Side-chain choices for an antibody against a cupin domain

This site on a cupin domain protein from Neisseriaceae posed a mixed chemical problem. Its strands and loops placed acidic, basic and small polar side chains among prolines, aliphatic groups and a tyrosine. An antibody Fv had to cover the nonpolar patches without leaving polar groups cut off from both water and partners. The structures and binding effects described here, however plausible, were computed and not measured.

Target: MKNIKIQLFAILISLSAAAAPAAETAQGTGKVFEGENYTVIRETLPKGKEIPRHNHPGHTLLVTQTKGRSVFLFDGGKRQELRPGSVLKADGSEYVAIKITADSEFVIVLVKDGAR

Starting Fv: VH: QVQLVESGGGVVRPGRSLRLSCAASGFTFSSYDMNWVRQAPGKGLEWVAYIRYGRSKKYYRDSVKGRFTISRDDSKNTLYLQMNSLRTEDTAVYYCARLSPMPGPDGTNFVGIGVWGLGTTVTVSS VL: DIVMTQSPLSLSVTPGEPASISCRSSQSVQLLKDYSELDWYLQKPGHSPQLLIYLASHRASGVPDRFSGSGSGTEYTLKISRVEAEDVGVYYCMQTFQPRYTFGQGTKLEIK

Predicted structure:
């Protein structure tokens, strides 16, 4: 009985080897997770860094600031200031530039439009 | 291979309407912001209207606001300009223009007009 | 709206000589320290406009290196180090800082 369950469990574990762990974590920078319809990026940027105007066509942009301070600049220099705990949501078609006003860390999620 | 072809220009009297079309090919039209730019005879370039992909935002120069409507049909790869209450001052060549995104030197995207059509002529005269 | 003012409005140049065109904006079009949202376009006679310079100083693909752009804040310059016959046309600056985009008046370049 136990040996049969162990063998069946080993077979199920072997078949379930294609099944991902219940949860995954990541501590590095860059693209840390990528699914069919989402990308998760962790970034660290030093005070004084500036990111030129760019966009993410076909996506929704979600940014969580986890450390530091930054300013997100939209059309005409319209401003959104972020600090630890801030969550920004933007239409990916919007152009954004970023000023880092203190050493900052972010979690950035890009979700493909139409992923409902 | 990237191509923009305008049509629908013509000669009309003041107060009438025209609809311009711009057929796009050679790129994923639904991913680009689009413009109309015009040029009166012997004059400079004048921006007219802008539409973001997804039809979420539209902008117009003041002199056409309320009279002109920019629109797009992504299933037909076509940009439109509906021009109502036309005035003699609207006489121009109208260019279809692909605006953004344009890839920048550091992998960033920027706003600029990298692709222009050949233009279609609109003449408004009594 | 941001008004773009070009000077000179016309320019007559001997082949091989340099040319310089200025563009001034009614407010800054510089979004970041090293990032200005200002383009230059050339319209050759009988043709549609073409992009020459973007972000104030970057040459578009296929544009010869005799063309250069510079400037910051409200003041921008297009330079041609040695004018050639194919450079004839009208040059426009355009701001891309905010969506009611605006062109300068144009500068006509001719060969003497």
């Amino acid at each position: 009985m136990k040996n049969i369950k162990i063998q069946l469990f080993a077979i199920l574990i072997s078949l379930s080897a294609a099944a991902a762990p219940a949860a995954e974590t990541a501590q590095g920078t860059g693209k840390v997770f990528e699914g069919e319809n989402y990308t998760v990026i962790r970034e660290t940027l030093p005070k004084g860094k500036e990111i030129p105007r760019h966009n993410h066509p076909g996506h929704t942009l979600l940014v969580t600031q986890t450390k530091g301070r930054s300013v997100f600049l939209f059309d005409g220099g319209k401003r959104q200031e972020l600090r630890p705990g801030s969550v920004l949501k933007a239409d990916g078609s919007e152009y954004v530039a970023i000023k880092i006003t203190a050493d900052s860390e972010f979690v950035i999620v890009l979700v493909k439009d139409g992923a409902r | 291979q990237v191509q923009l072809v305008e049509s629908g220009g013509g000669v009309v009297r003041p107060g009438r309407s025209l609809r311009l079309s711009c057929a796009a090919s050679g790129f994923t039209f639904s991913s680009y912001d689009m413009n109309w730019v015009r040029q009166a005879p012997g004059k400079g370039l004048e921006w007219v209207a802008y539409i973001r992909y997804g039809r979420s935002k539209k902008y117009y120069r003041d002199s056409v606001k309320g009279r002109f409507t920019i629109s797009r049909d992504d299933s037909k790869n076509t940009l439109y300009l509906q021009m109502n209450s036309l005035r003699t001052e609207d006489t121009a060549v109208y260019y279809c223009a692909r605006l953004s995104p344009m890839p920048g030197p550091d992998g960033t995207n920027f706003v600029g007009i990298g692709v222009w059509g050949l233009g279609t002529t609109v003449t408004v005269s009594s | 709206d941001i008004v773009m003012t070009q000077s000179p409005l016309s320019l007559s140049v001997t082949p091989g000589e340099p040319a310089s065109i200025s563009c001034r904006s009614s407010q800054s079009v510089q979004l970041l320290k090293d990032y200005s949202e200002l383009d230059w376009y050339l319209q050759k006679p009988g043709h549609s406009p073409q992009l020459l310079i973007y972000l104030a100083s970057h040459r578009a693909s296929g544009v010869p290196d005799r063309f250069s752009g510079s400037g910051s804040g409200t003041e921008y310059t297009l330079k041609i180090s040695r004018v050639e016959a194919e450079d004839v046309g009208v040059y426009y600056c355009m701001q891309t800082f905010q969506p009611r985009y605006t062109f300068g008046q144009g500068t006509k370049l001719e060969i003497k």

The prefixes H: and L: mark the binder's heavy and light chains, and target residues have no prefix. Numbering is sequential along each chain. Each mutant was made from and compared with the reference, the best design up to that point.

1. L:E37->W lowered computed binding. This CDR-L1 glutamate had lain against R53 and formed a salt bridge with it. The mutant could not be placed reliably, but exchanging a complementary charge for a bulky neutral ring probably explained the loss.

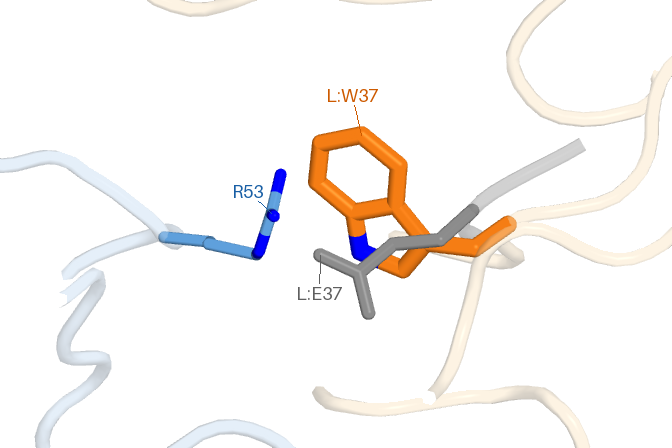
L:E37->W beside R53, with the old side chain in gray, the new one in orange and the target in blue. These views use one predicted model apiece and draw its polar contacts as dashes; some don't hold up in repeat predictions, and the text doesn't count them.

2. L:L32->R was predicted to bind worse. The CDR-L1 leucine had rested on the strand residues E50, A97 and K99. No dependable pose emerged, though a long, charged arginine may have fitted their hydrocarbon portions less well.

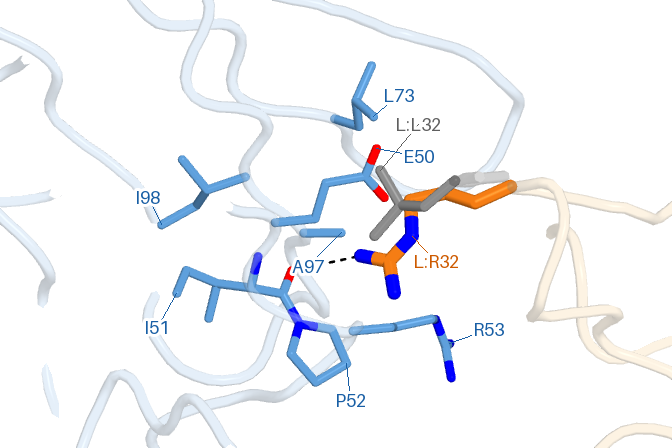
L:L32->R among target residues including E50, R53, L73 and A97.

3. With L:P99->T, the modelled interaction got weaker. Proline in CDR-L3 had packed against D75, and the mutant's placement was uncertain. Losing the ring may have cost both that contact and some loop rigidity.

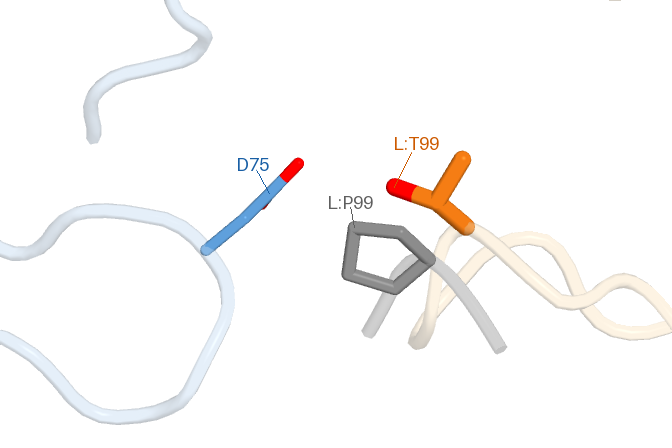
L:P99->T next to D75.

4. Computed binding went down with H:D33->W. The CDR-H1 aspartate had only grazed Y95. Added bulk or lost charge could have been responsible, but there was no trustworthy pose to distinguish them.

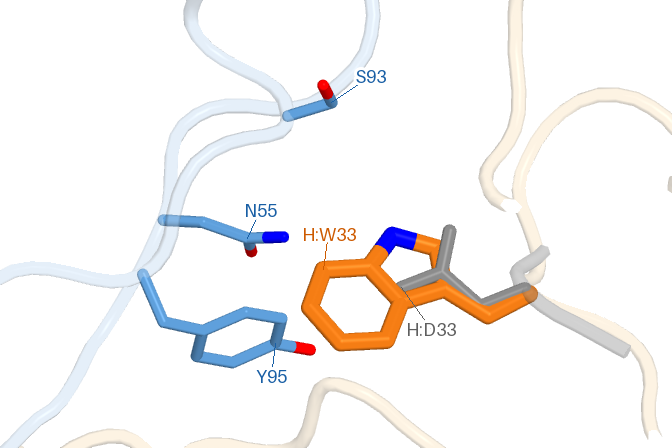
H:D33->W laid onto the reference pose, near N55, S93 and Y95.

5. H:K57->N weakened the modelled interaction. The CDR-H2 lysine had formed a salt bridge with E94, which a short, neutral asparagine could not reproduce. That was the likely cost, although the new contacts remained uncertain.

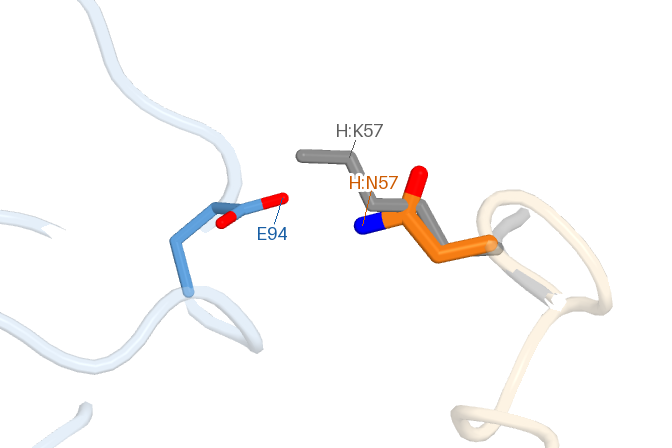
H:K57->N overlaid on the reference pose, beside E94.

6. L:Q98->S was predicted to bind far worse. This CDR-L3 glutamine had merely brushed G76, and the mutant had no reliable pose. The contacts did not explain so large a loss; glutamine may have supported the loop's shape.

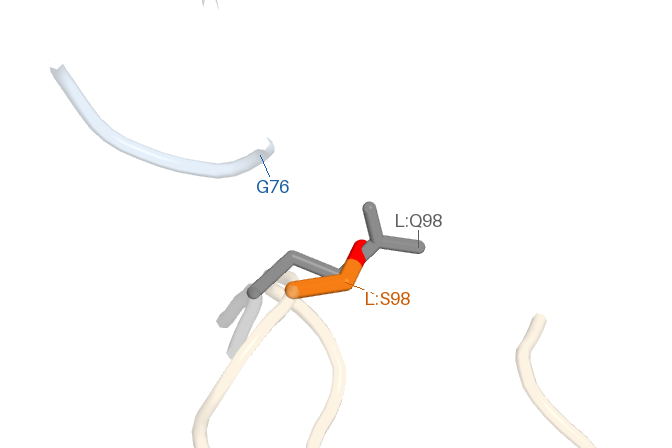
L:Q98->S superimposed on the reference pose, near G76.

7. L:L32->T reduced computed binding, and its pose was uncertain. Threonine, shorter and more polar, probably could not match leucine's packing on E50, A97 and K99. Together with the arginine mutant, this suggested a preference for a medium-sized nonpolar side chain.

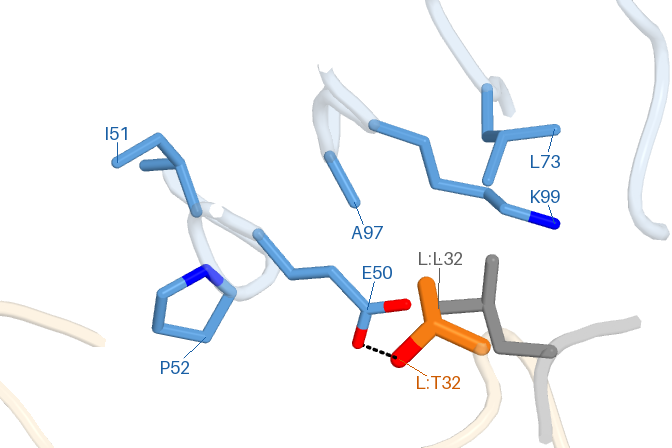
L:L32->T with target residues including E50, A97 and K99.

8. With H:G54->N, computed binding went up sharply, and the mutant became the reference. Glycine in CDR-H2 had made no lasting contact, whereas asparagine hydrogen-bonded to S93, a natural partner for an amide. The pose also shifted: L:T96 gained a backbone hydrogen bond to R53, while D75 lost its salt bridge with H:R52 and its packing with L:P99. The gain may therefore have reflected both the new bond and the reseating.

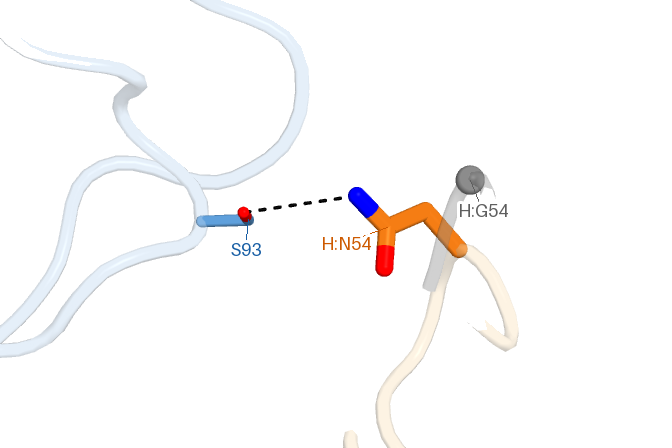
H:G54->N beside S93.

9. H:F110->V was predicted to bind better and was carried forward. Both side chains packed against P52 from CDR-H3, so the contacts did not explain the difference. Valine perhaps covered the proline with less crowding.

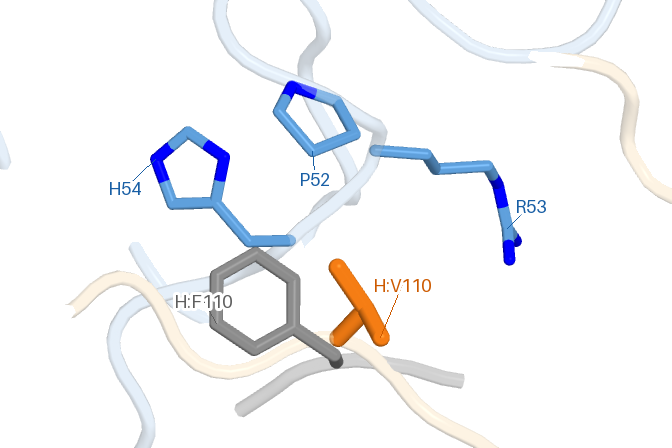
H:F110->V near P52, R53 and H54.

10. The modelled interaction got weaker with H:V111->A. Valine in CDR-H3 had leaned on Y95, but alanine kept no steady contact, probably because a methyl group was too short. H:R52 moved its packing from E94 to Y95, and L:E37 regained a salt bridge with R53 that the reference lacked, but these did not compensate.

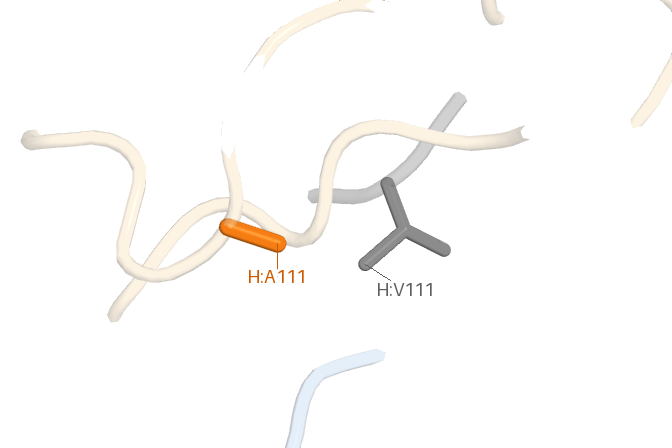
H:V111->A with the reference binder laid onto the new pose and no target residue close enough to draw.

11. H:T108->V strengthened the modelled interaction and joined the reference. Threonine in CDR-H3 had only skimmed I51 and P52, while valine packed against I51 and H54. Replacing a hydroxyl with a methyl kept the branched shape and plausibly suited the nonpolar isoleucine better. H:D106 also settled against I51, while L:L31 lost contact with A97.

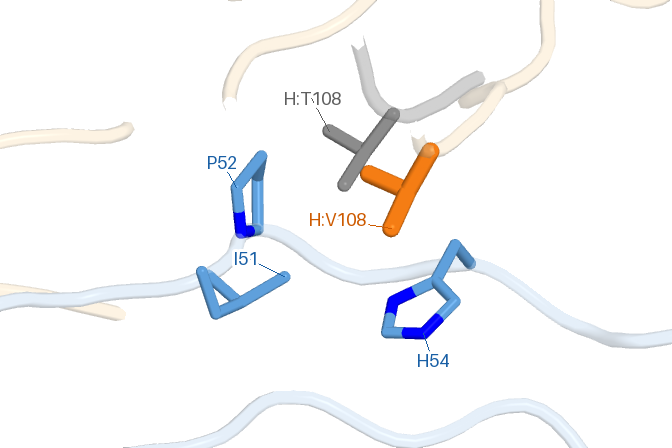
H:T108->V alongside I51, P52 and H54.

12. H:D33->N sent computed binding far down. By now the aspartate hydrogen-bonded to Y95, and asparagine did too. The mutant even regained salt bridges from H:K57 to E94 and L:E37 to R53, plus L:L31 packing on A97, so the contacts did not account for the drop. Since tryptophan had also fared worse here, the negative charge itself may have mattered.

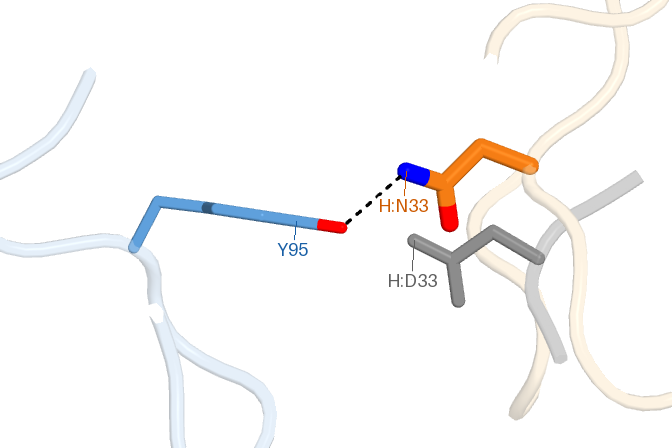
H:D33->N next to Y95.

13. H:V111->Y left computed binding about the same, and valine was kept. Tyrosine preserved the packing on Y95 and added packing and a hydrogen bond with N55, while L:L31 again reached A97. Taken with alanine, this suggested that reaching Y95 mattered, whereas the extra contacts brought no net benefit.

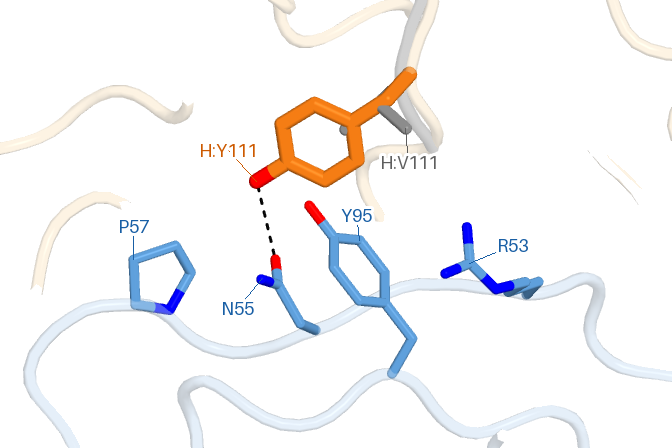
H:V111->Y among R53, N55, P57 and Y95.

14. H:Y53->L was predicted to bind worse. Leucine retained this CDR-H2 position's packing on P57 and S93 but lost tyrosine's hydrogen bond to the G58 backbone, the likely cause. Salt bridges from H:R52 to D75 and H:K57 to E94 returned, and H:R52 shifted its packing from E94 to Y95, without offsetting the loss.

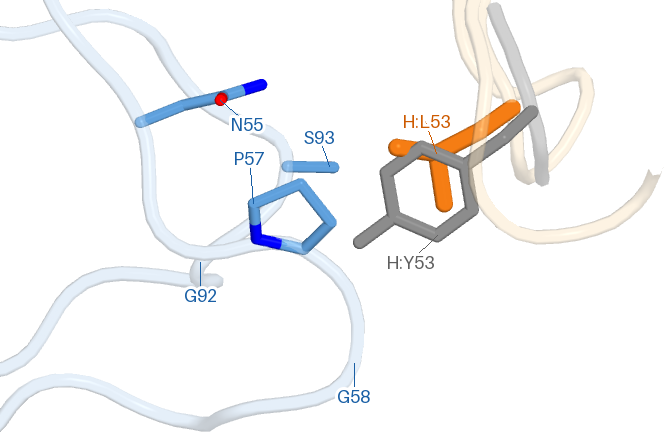
H:Y53->L with N55, P57, G58, G92 and S93.

15. After H:K57->H, the modelled interaction was essentially unchanged, and lysine stayed. Both side chains made only glancing contact with E94, so unlike in mutant 5 there was no salt bridge to lose, which may explain the tolerance. H:R52 paired with D75 and moved its packing from E94 to Y95, but also approached the like-charged R53.

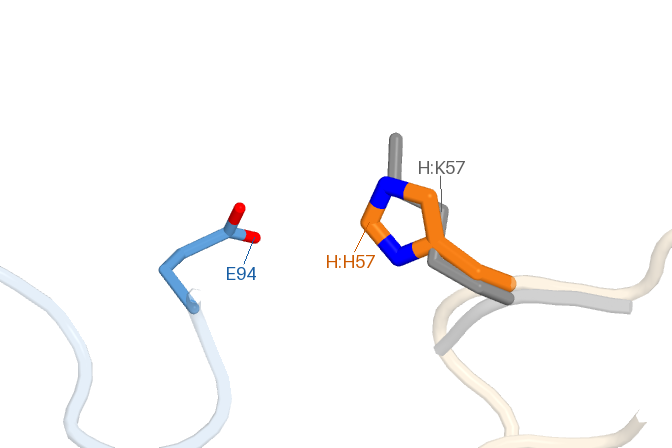
H:K57->H beside E94.

The highest-ranked design in the series was H:G54->N/H:T108->V/H:F110->V. It had a confidently modelled interface and was predicted to bind far better than the start.

Final Fv: VH: QVQLVESGGGVVRPGRSLRLSCAASGFTFSSYDMNWVRQAPGKGLEWVAYIRYNRSKKYYRDSVKGRFTISRDDSKNTLYLQMNSLRTEDTAVYYCARLSPMPGPDGVNVVGIGVWGLGTTVTVSS VL: DIVMTQSPLSLSVTPGEPASISCRSSQSVQLLKDYSELDWYLQKPGHSPQLLIYLASHRASGVPDRFSGSGSGTEYTLKISRVEAEDVGVYYCMQTFQPRYTFGQGTKLEIK

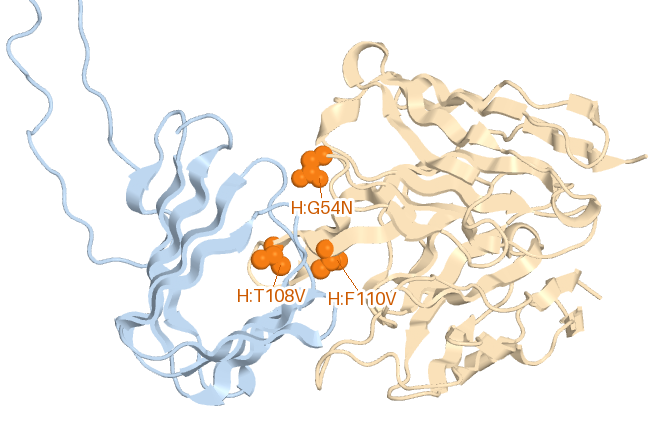
The whole final complex, with the target in pale blue, the binder in pale orange and side chains that differ from the start as orange spheres.

For this target, the predictions favored compact nonpolar side chains in CDR-H3: H:V108 against I51 and H54, H:V110 against P52, and a residue at H:111 large enough to reach Y95. Along the target's loops they favored specific polar partners, namely H:N54 for S93, H:Y53 for the G58 backbone and an acidic H:D33 for Y95. H:R52, which was never varied, paired with E94. On the light chain, comparisons with the starting design favored leucine at L:32, glutamate at L:37 beside R53, and keeping L:Q98 and L:P99.

The predictions argued against removing the charge at H:33 or L:37, putting a charged or small polar residue at L:32, shrinking H:111, or giving up the hydrogen bond at H:53. Lysine at H:57 appeared most worth keeping when it bridged to E94. Extra contacts alone, even salt bridges, were no assurance of better computed binding.